Student: The target is a DUF1330 domain-containing protein from the Bacteroidota/Chlorobiota group. The site is mostly helical, with leucines interspersed among charged and polar residues. How can a nanobody cover the greasy parts without stranding the polar ones?

Target: MKNYIITQFIFLNEGKEEDFLQYEEAVLPLLKNHNGLLRWRIRPDKENIIHPAGDEQPFEIHIVYFDSKDDFLAYKNDPERLKHTGLAESAVKKIILIESEGTNRNEK

Starting nanobody: QVQLQESGGGLVQAGGSLRLSCAASGNTFSITFMGWYRQAPGKEREFVAGIVNGRPIYADSVKGRFTISRDNAKNTVYLQMNSLKPEDTAVYYCAALLESSLLFYWGQGTQVTVSS

The predicted pose of the binder on its target:
Amino acid sequence: MKNYIITQFIFLNEGKEEDFLQYEEAVLPLLKNHNGLLRWRIRPDKENIIHPAGDEQPFEIHIVYFDSKDDFLAYKNDPERLKHTGLAESAVKKIILIESEGTNRNEK
Amino acid sequence: QVQLQESGGGLVQAGGSLRLSCAASGNTFSITFMGWYRQAPGKEREFVAGIVNGRPIYADSVKGRFTISRDNAKNTVYLQMNSLKPEDTAVYYCAALLESSLLFYWGQGTQVTVSS
């Protein structure tokens, strides 16, 4: 079972949503080449964020499962991902990233 | 935690050559990628060439003309740019990716201008 979990809160520069979506279209398909699974891709509405810590709202929240940390590192360093970094650099304001390990705990 | 210092930019005629250098300092042992990106006015920053775990990779537009190399002892990458074209005119940025980071550390950039 997949043991390495990456959670990202992705904040964009104003007006850069299309550039970011182009980036995602190019790089998210690469996950399968590195034992990665995009488990959740969430685009929250501002009205549904009940207790924000400030005025900033994430554009998307991603939860990605990898078999291992090495698989995540391989995805991160994938030459095709690296070639599209210019789109990400212009679009992304900041990322809050949480790395965790664990087992699936919805069993009894 | 990593600083990048670029050098070697300048003005050159089409068909000429330049060699860029980027020296990394700080916590360099965790660098998994070093490379070069470029940005022309009004355009997005685009990938040029890089080294990931010792293996060079190139953008199609520069393949065969540019060569990237790394001196691990000096934590320095070099970009040899041959057969330069006016389309290569841009600010060239050195970039590094650490094992612990999703976003790049960037140099300040060095201007390359190729005149016809």

Tutor: Substitutions let us explore that, though all structures and binding effects here are computed and may be mistaken. Each mutant is built on the incumbent, the best design so far, and compared with it. Numbering is sequential along each chain, without an antibody scheme.

Student: What happens with F33L and S100A together?

Tutor: The binder's F33, in CDR1, rests on target L82, while S100 in CDR3 grazes target K76. The pair ranks far lower, with no reliable pose. Losing the ring may matter, but the two effects can't be separated.

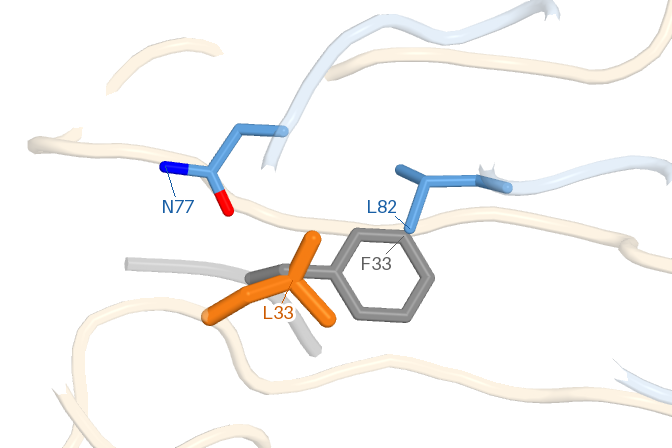
F33L near target N77 and L82, with the old side chain gray, the new one orange and target residues blue, as in every close-up. Here and below, any dashes link polar atoms that lie close in one sampled model; the description keeps to bonds found in a majority of the models.

Student: And I57T, in CDR2, where the isoleucine lies against target P79?

Tutor: It is predicted to bind more weakly. No dependable pose emerges, but a hydroxyl is plausibly a poor partner for proline's hydrocarbon ring.

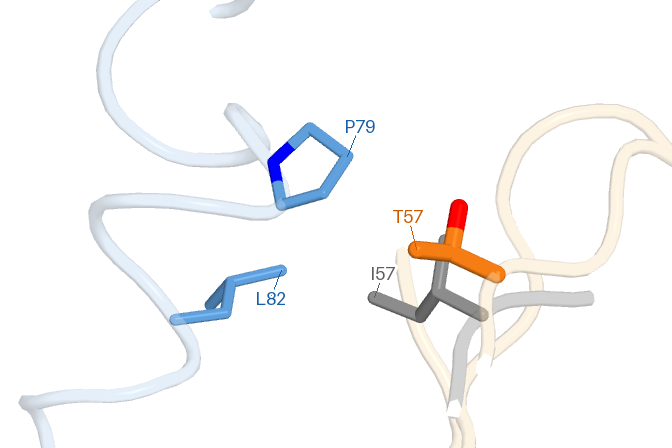
I57T with target P79 and L82.

Student: T32 in CDR1 hydrogen-bonds to target N77. What about T32V?

Tutor: That ranks far lower, and its placement is uncertain. Valine keeps threonine's shape without the hydroxyl, so the hydrogen bond is probably important.

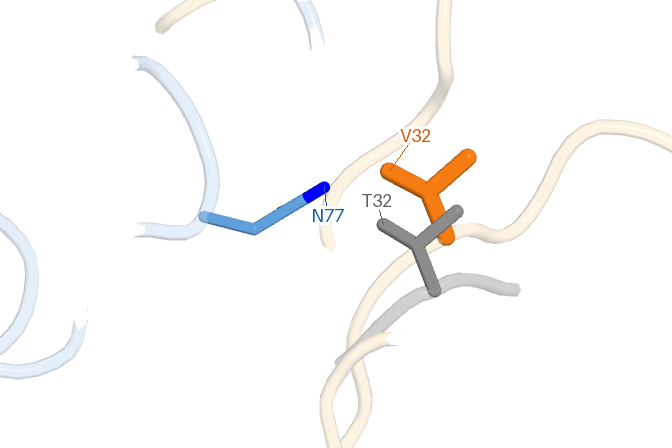
T32V beside target N77.

Student: How does F104S fare? That CDR3 ring covers target L82 and T85.

Tutor: The ranking hardly moves. Serine only brushes T85, which suggests the ring contributes little overall.

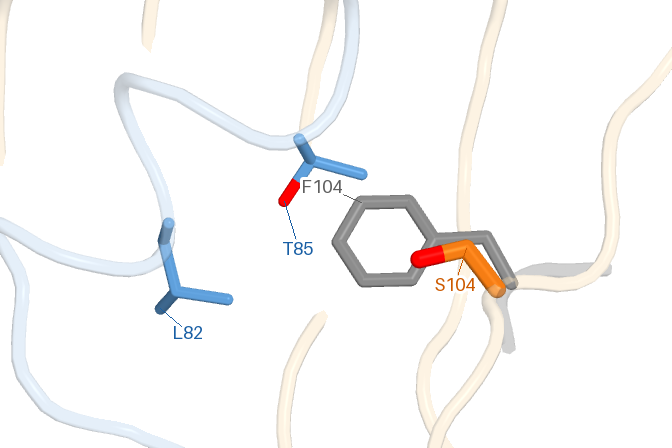
F104S with target L82 and T85.

Student: The binder's L97, in CDR3, leans on target K76. What does L97I do?

Tutor: Predicted binding is weaker, with no trustworthy pose. Isoleucine branches nearer the backbone, which may disturb the fit against lysine's hydrocarbon stem.

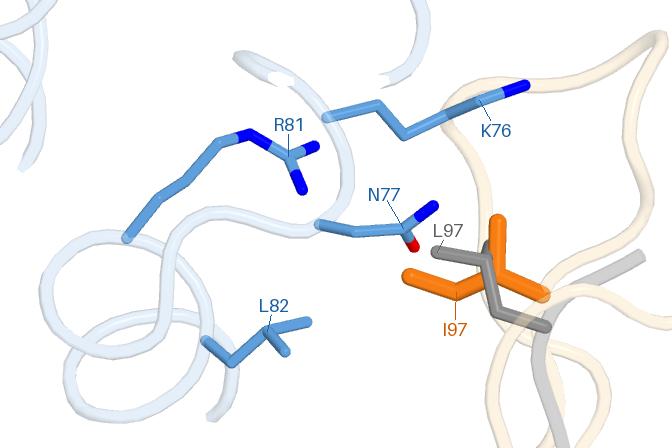
L97I among target K76, N77, R81 and L82.

Student: N53 in CDR2 has no lasting contact with the target. What about N53F?

Tutor: This mutant is predicted to bind more tightly and becomes the incumbent. The ring settles on target L73 and N77. Elsewhere, binder V52 reaches target L82, and binder L102 reaches target I95. Burying more nonpolar surface is the likely benefit.

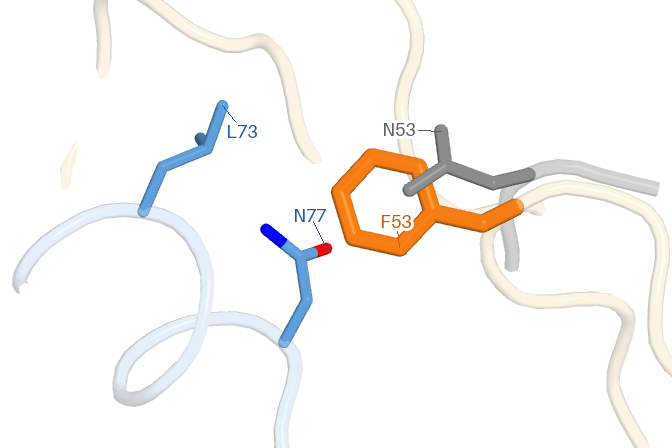
N53F with target L73 and N77.

Student: Back at the binder residue against target K76, what about L97T?

Tutor: It ranks far lower and yields no convincing pose. Threonine shares isoleucine's early branch and adds polarity, so both shape and greasiness may count.

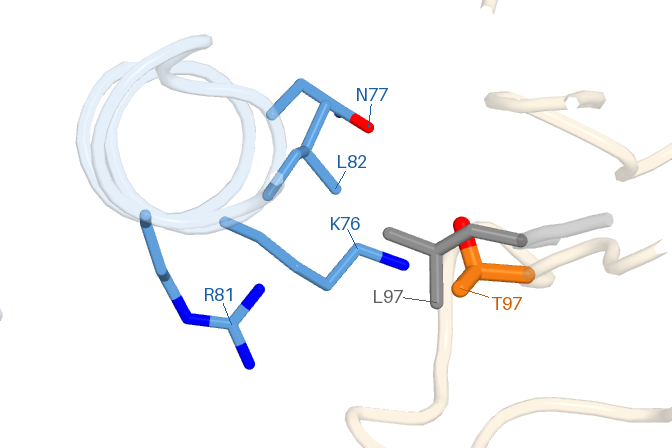
L97T among target K76, N77, R81 and L82.

Student: And F104W, enlarging the ring over target L82 and T85?

Tutor: It comes out about level, so the incumbent stays. Tryptophan keeps both contacts, while binder L102 loses target I95. Extra bulk seems to buy nothing.

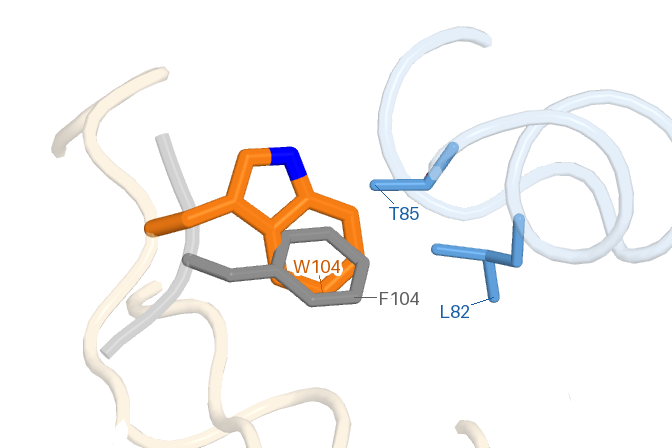
F104W with target L82 and T85.

Student: What if F53R replaces the ring on target L73 and N77?

Tutor: The prediction is weaker binding. Arginine only skims those residues, and the added V52 and L102 contacts disappear, although binder L102 gains a backbone hydrogen bond to target R81. A flexible, charged chain probably covers this patch less well.

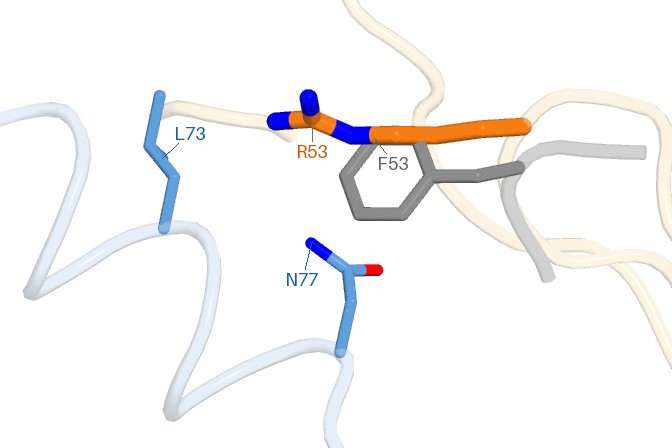
F53R with target L73 and N77.

Student: How about F33W with F53L, changing the ring on target L82 and the one on L73 and N77?

Tutor: Together they rank far lower, without a reliable pose. Tryptophan might crowd its site, or leucine might cover too little; either could be responsible.

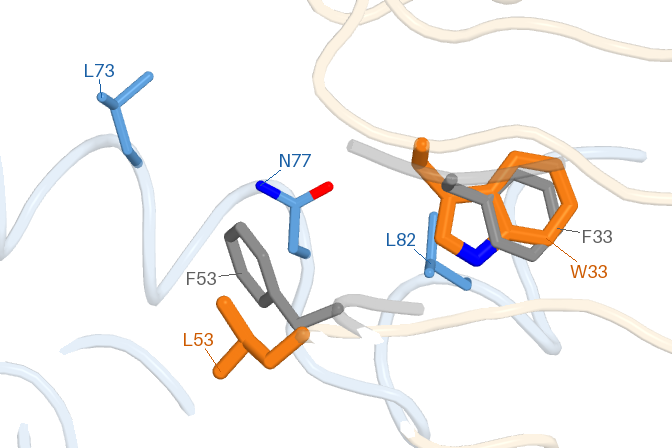
F33W and F53L with target L73, N77 and L82.

Student: What does F33S alone do, in place of that ring on target L82?

Tutor: It is predicted to bind much more weakly. Serine hydrogen-bonds to target N77, binder E99 meets target K69, and binder L102 makes a backbone hydrogen bond to target R81. But neither residue 33 nor binder V52 now packs against L82, and the gains apparently can't make up for that.

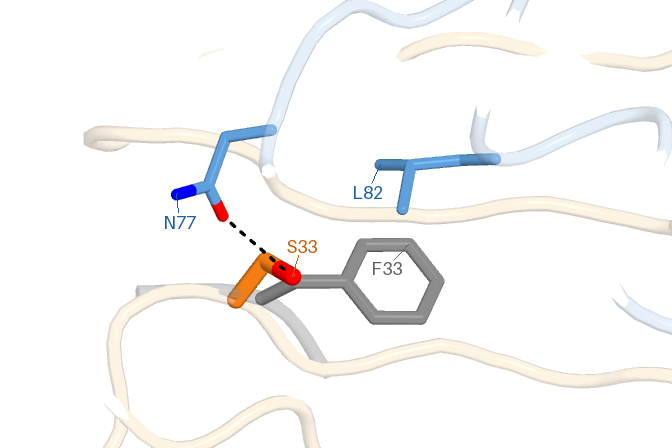
F33S with target N77 and L82.

Student: And F33T, at the same contact with target L82?

Tutor: Again the mutant ranks far lower, this time with no clear pose. One more methyl presumably can't stand in for a ring.

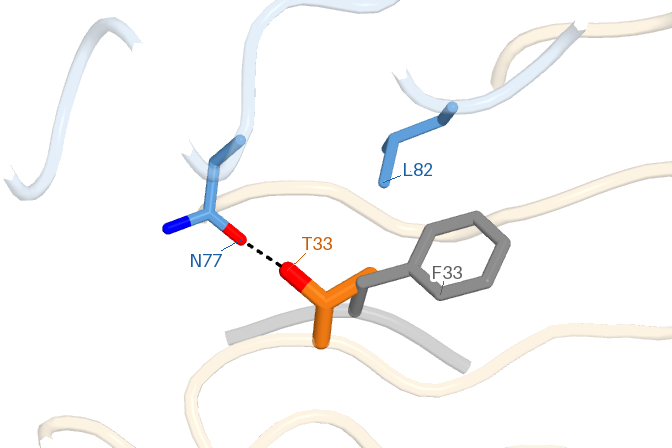
F33T with target N77 and L82.

Student: What about L97I, against target K76, now that the binder carries F53?

Tutor: Here it ranks far lower, and its placement is still uncertain. That strengthens the inference that leucine's particular shape matters.

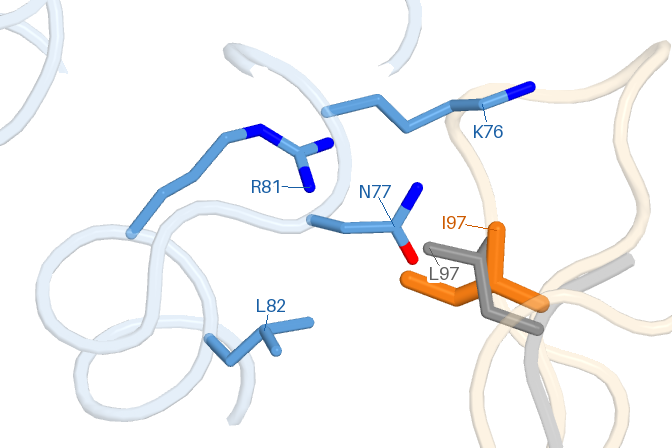
L97I among target K76, N77, R81 and L82.

Student: Y58 in CDR2 only grazes target K83. What comes of Y58G?

Tutor: Predicted binding is essentially unchanged, and the incumbent stands. Glycine is just as marginal to K83, so the tyrosine seems dispensable at this interface.

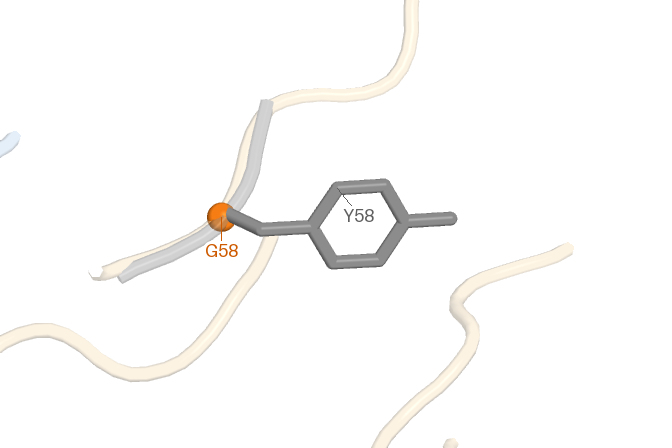
Y58G, with no target residue close enough to draw.

Student: E99 in CDR3 touches target L73 and makes a backbone hydrogen bond to target K76. What about reversing its charge with E99K?

Tutor: The two rank about equally, so E99 stays. Lysine preserves both contacts, suggesting that they don't depend on the sign of the charge.

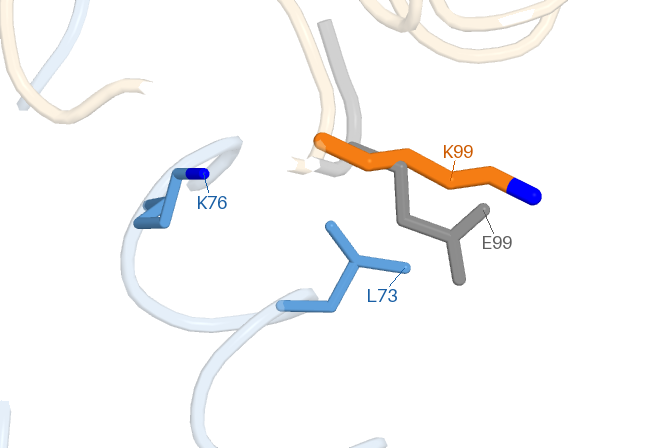
E99K with target L73 and K76.

Student: Suppose Y58H, at the edge by target K83, comes with E99L, by L73 and K76?

Tutor: That combination ranks lower. Histidine still grazes K83, and leucine retains both of glutamate's contacts. The contacts don't explain the drop, and neither substitution can be singled out.

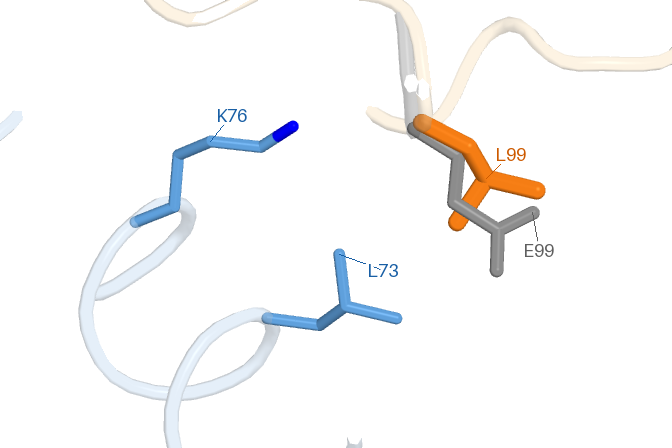
E99L with target L73 and K76.

Student: What does F33R do where the ring meets target L82?

Tutor: Much weaker binding is predicted, with no dependable pose. Arginine would bring a charge against a leucine and near target R81, which probably suits neither.

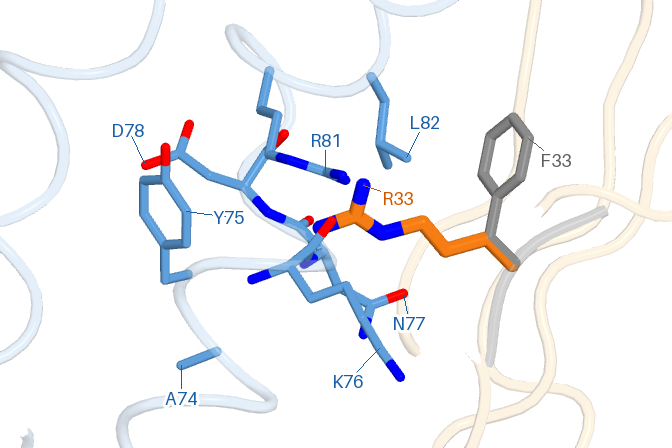
F33R laid onto the incumbent's pose, with target residues including K76, N77, R81 and L82.

Student: And F33Y with L102V? Binder F33 sits on target L82, and L102 in CDR3 on target F72, K76, I95 and L97.

Tutor: The pair ranks higher, and both substitutions carry forward. Tyrosine keeps the L82 contact. Valine holds target I95 and L97 and makes a backbone hydrogen bond to R81, while binder L103 picks up target V92. Keeping a six-membered ring while trimming the loop may improve the fit, though neither change can be credited alone.

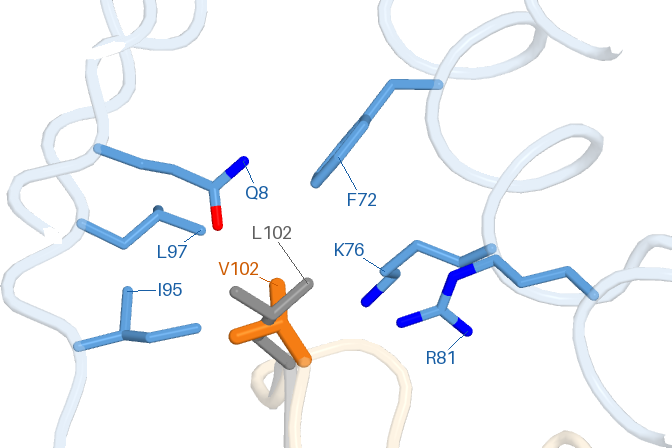
L102V with target Q8, F72, K76, R81, I95 and L97.

Student: What about F104L, at the ring over target L82 and T85?

Tutor: Predicted binding is tighter, making this the incumbent. Leucine keeps T85 and gives up L82. The binder's framework R45 now packs against target E89 and forms a salt bridge with it, and binder V102 touches target K76. Perhaps leucine lets its neighbours settle while retaining packing that serine lacks, although serine and tryptophan were tried in earlier backgrounds.

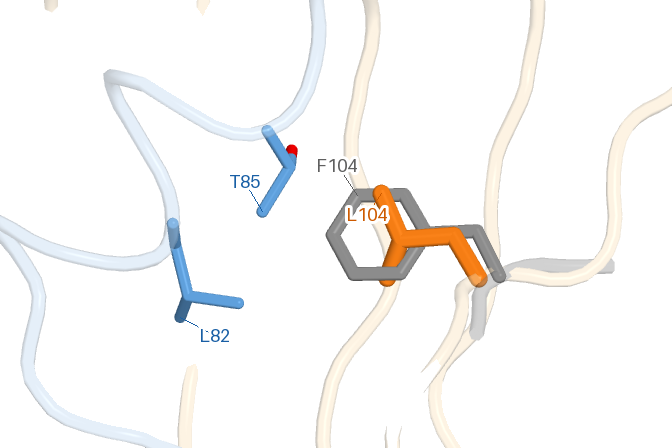
F104L with target L82 and T85.

Student: Which design comes out best overall?

Tutor: That one, carrying F33Y, N53F, L102V and F104L. It ranks far higher than the start, and its modelled interface is confident.

Final nanobody: QVQLQESGGGLVQAGGSLRLSCAASGNTFSITYMGWYRQAPGKEREFVAGIVFGRPIYADSVKGRFTISRDNAKNTVYLQMNSLKPEDTAVYYCAALLESSVLLYWGQGTQVTVSS

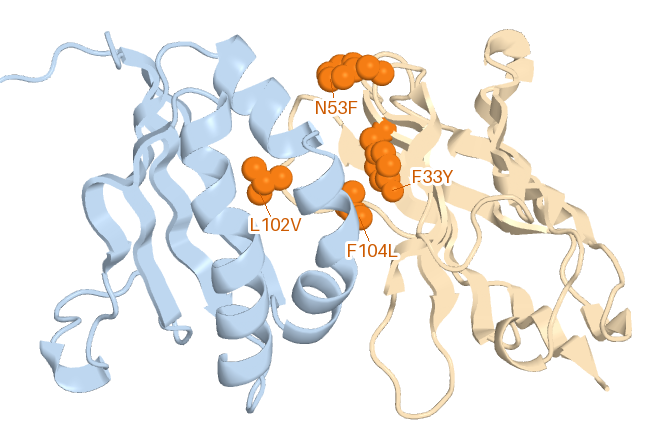
The final complex, with the target pale blue, the binder pale orange and side chains that differ from the start as orange spheres.

Student: So what does this target want from a binder?

Tutor: The predictions favor nonpolar cover with well-placed hydrogen bonds. On the binder, that means phenylalanine or tyrosine at 33 over target L82, a hydroxyl at 32 and a ring at 53 for target N77, isoleucine at 57 on target P79, and leucine at 97 on target K76.

The best model also has V102 and L103 against the target's strand residues, L104 on target T85, and backbone hydrogen bonds from 99 and 101 to target K76. The framework contributes too, with Y37 bonding to target T85 and the L82 backbone, and R45 pairing with target E89.

Binder positions 58, 99 and 104 each tolerate some change, although Y58H with E99L ranks lower. The predictions argue against small polar residues at 33, arginine at 33 or 53, threonine at 57, early branching at 97, and removing the hydroxyl at 32.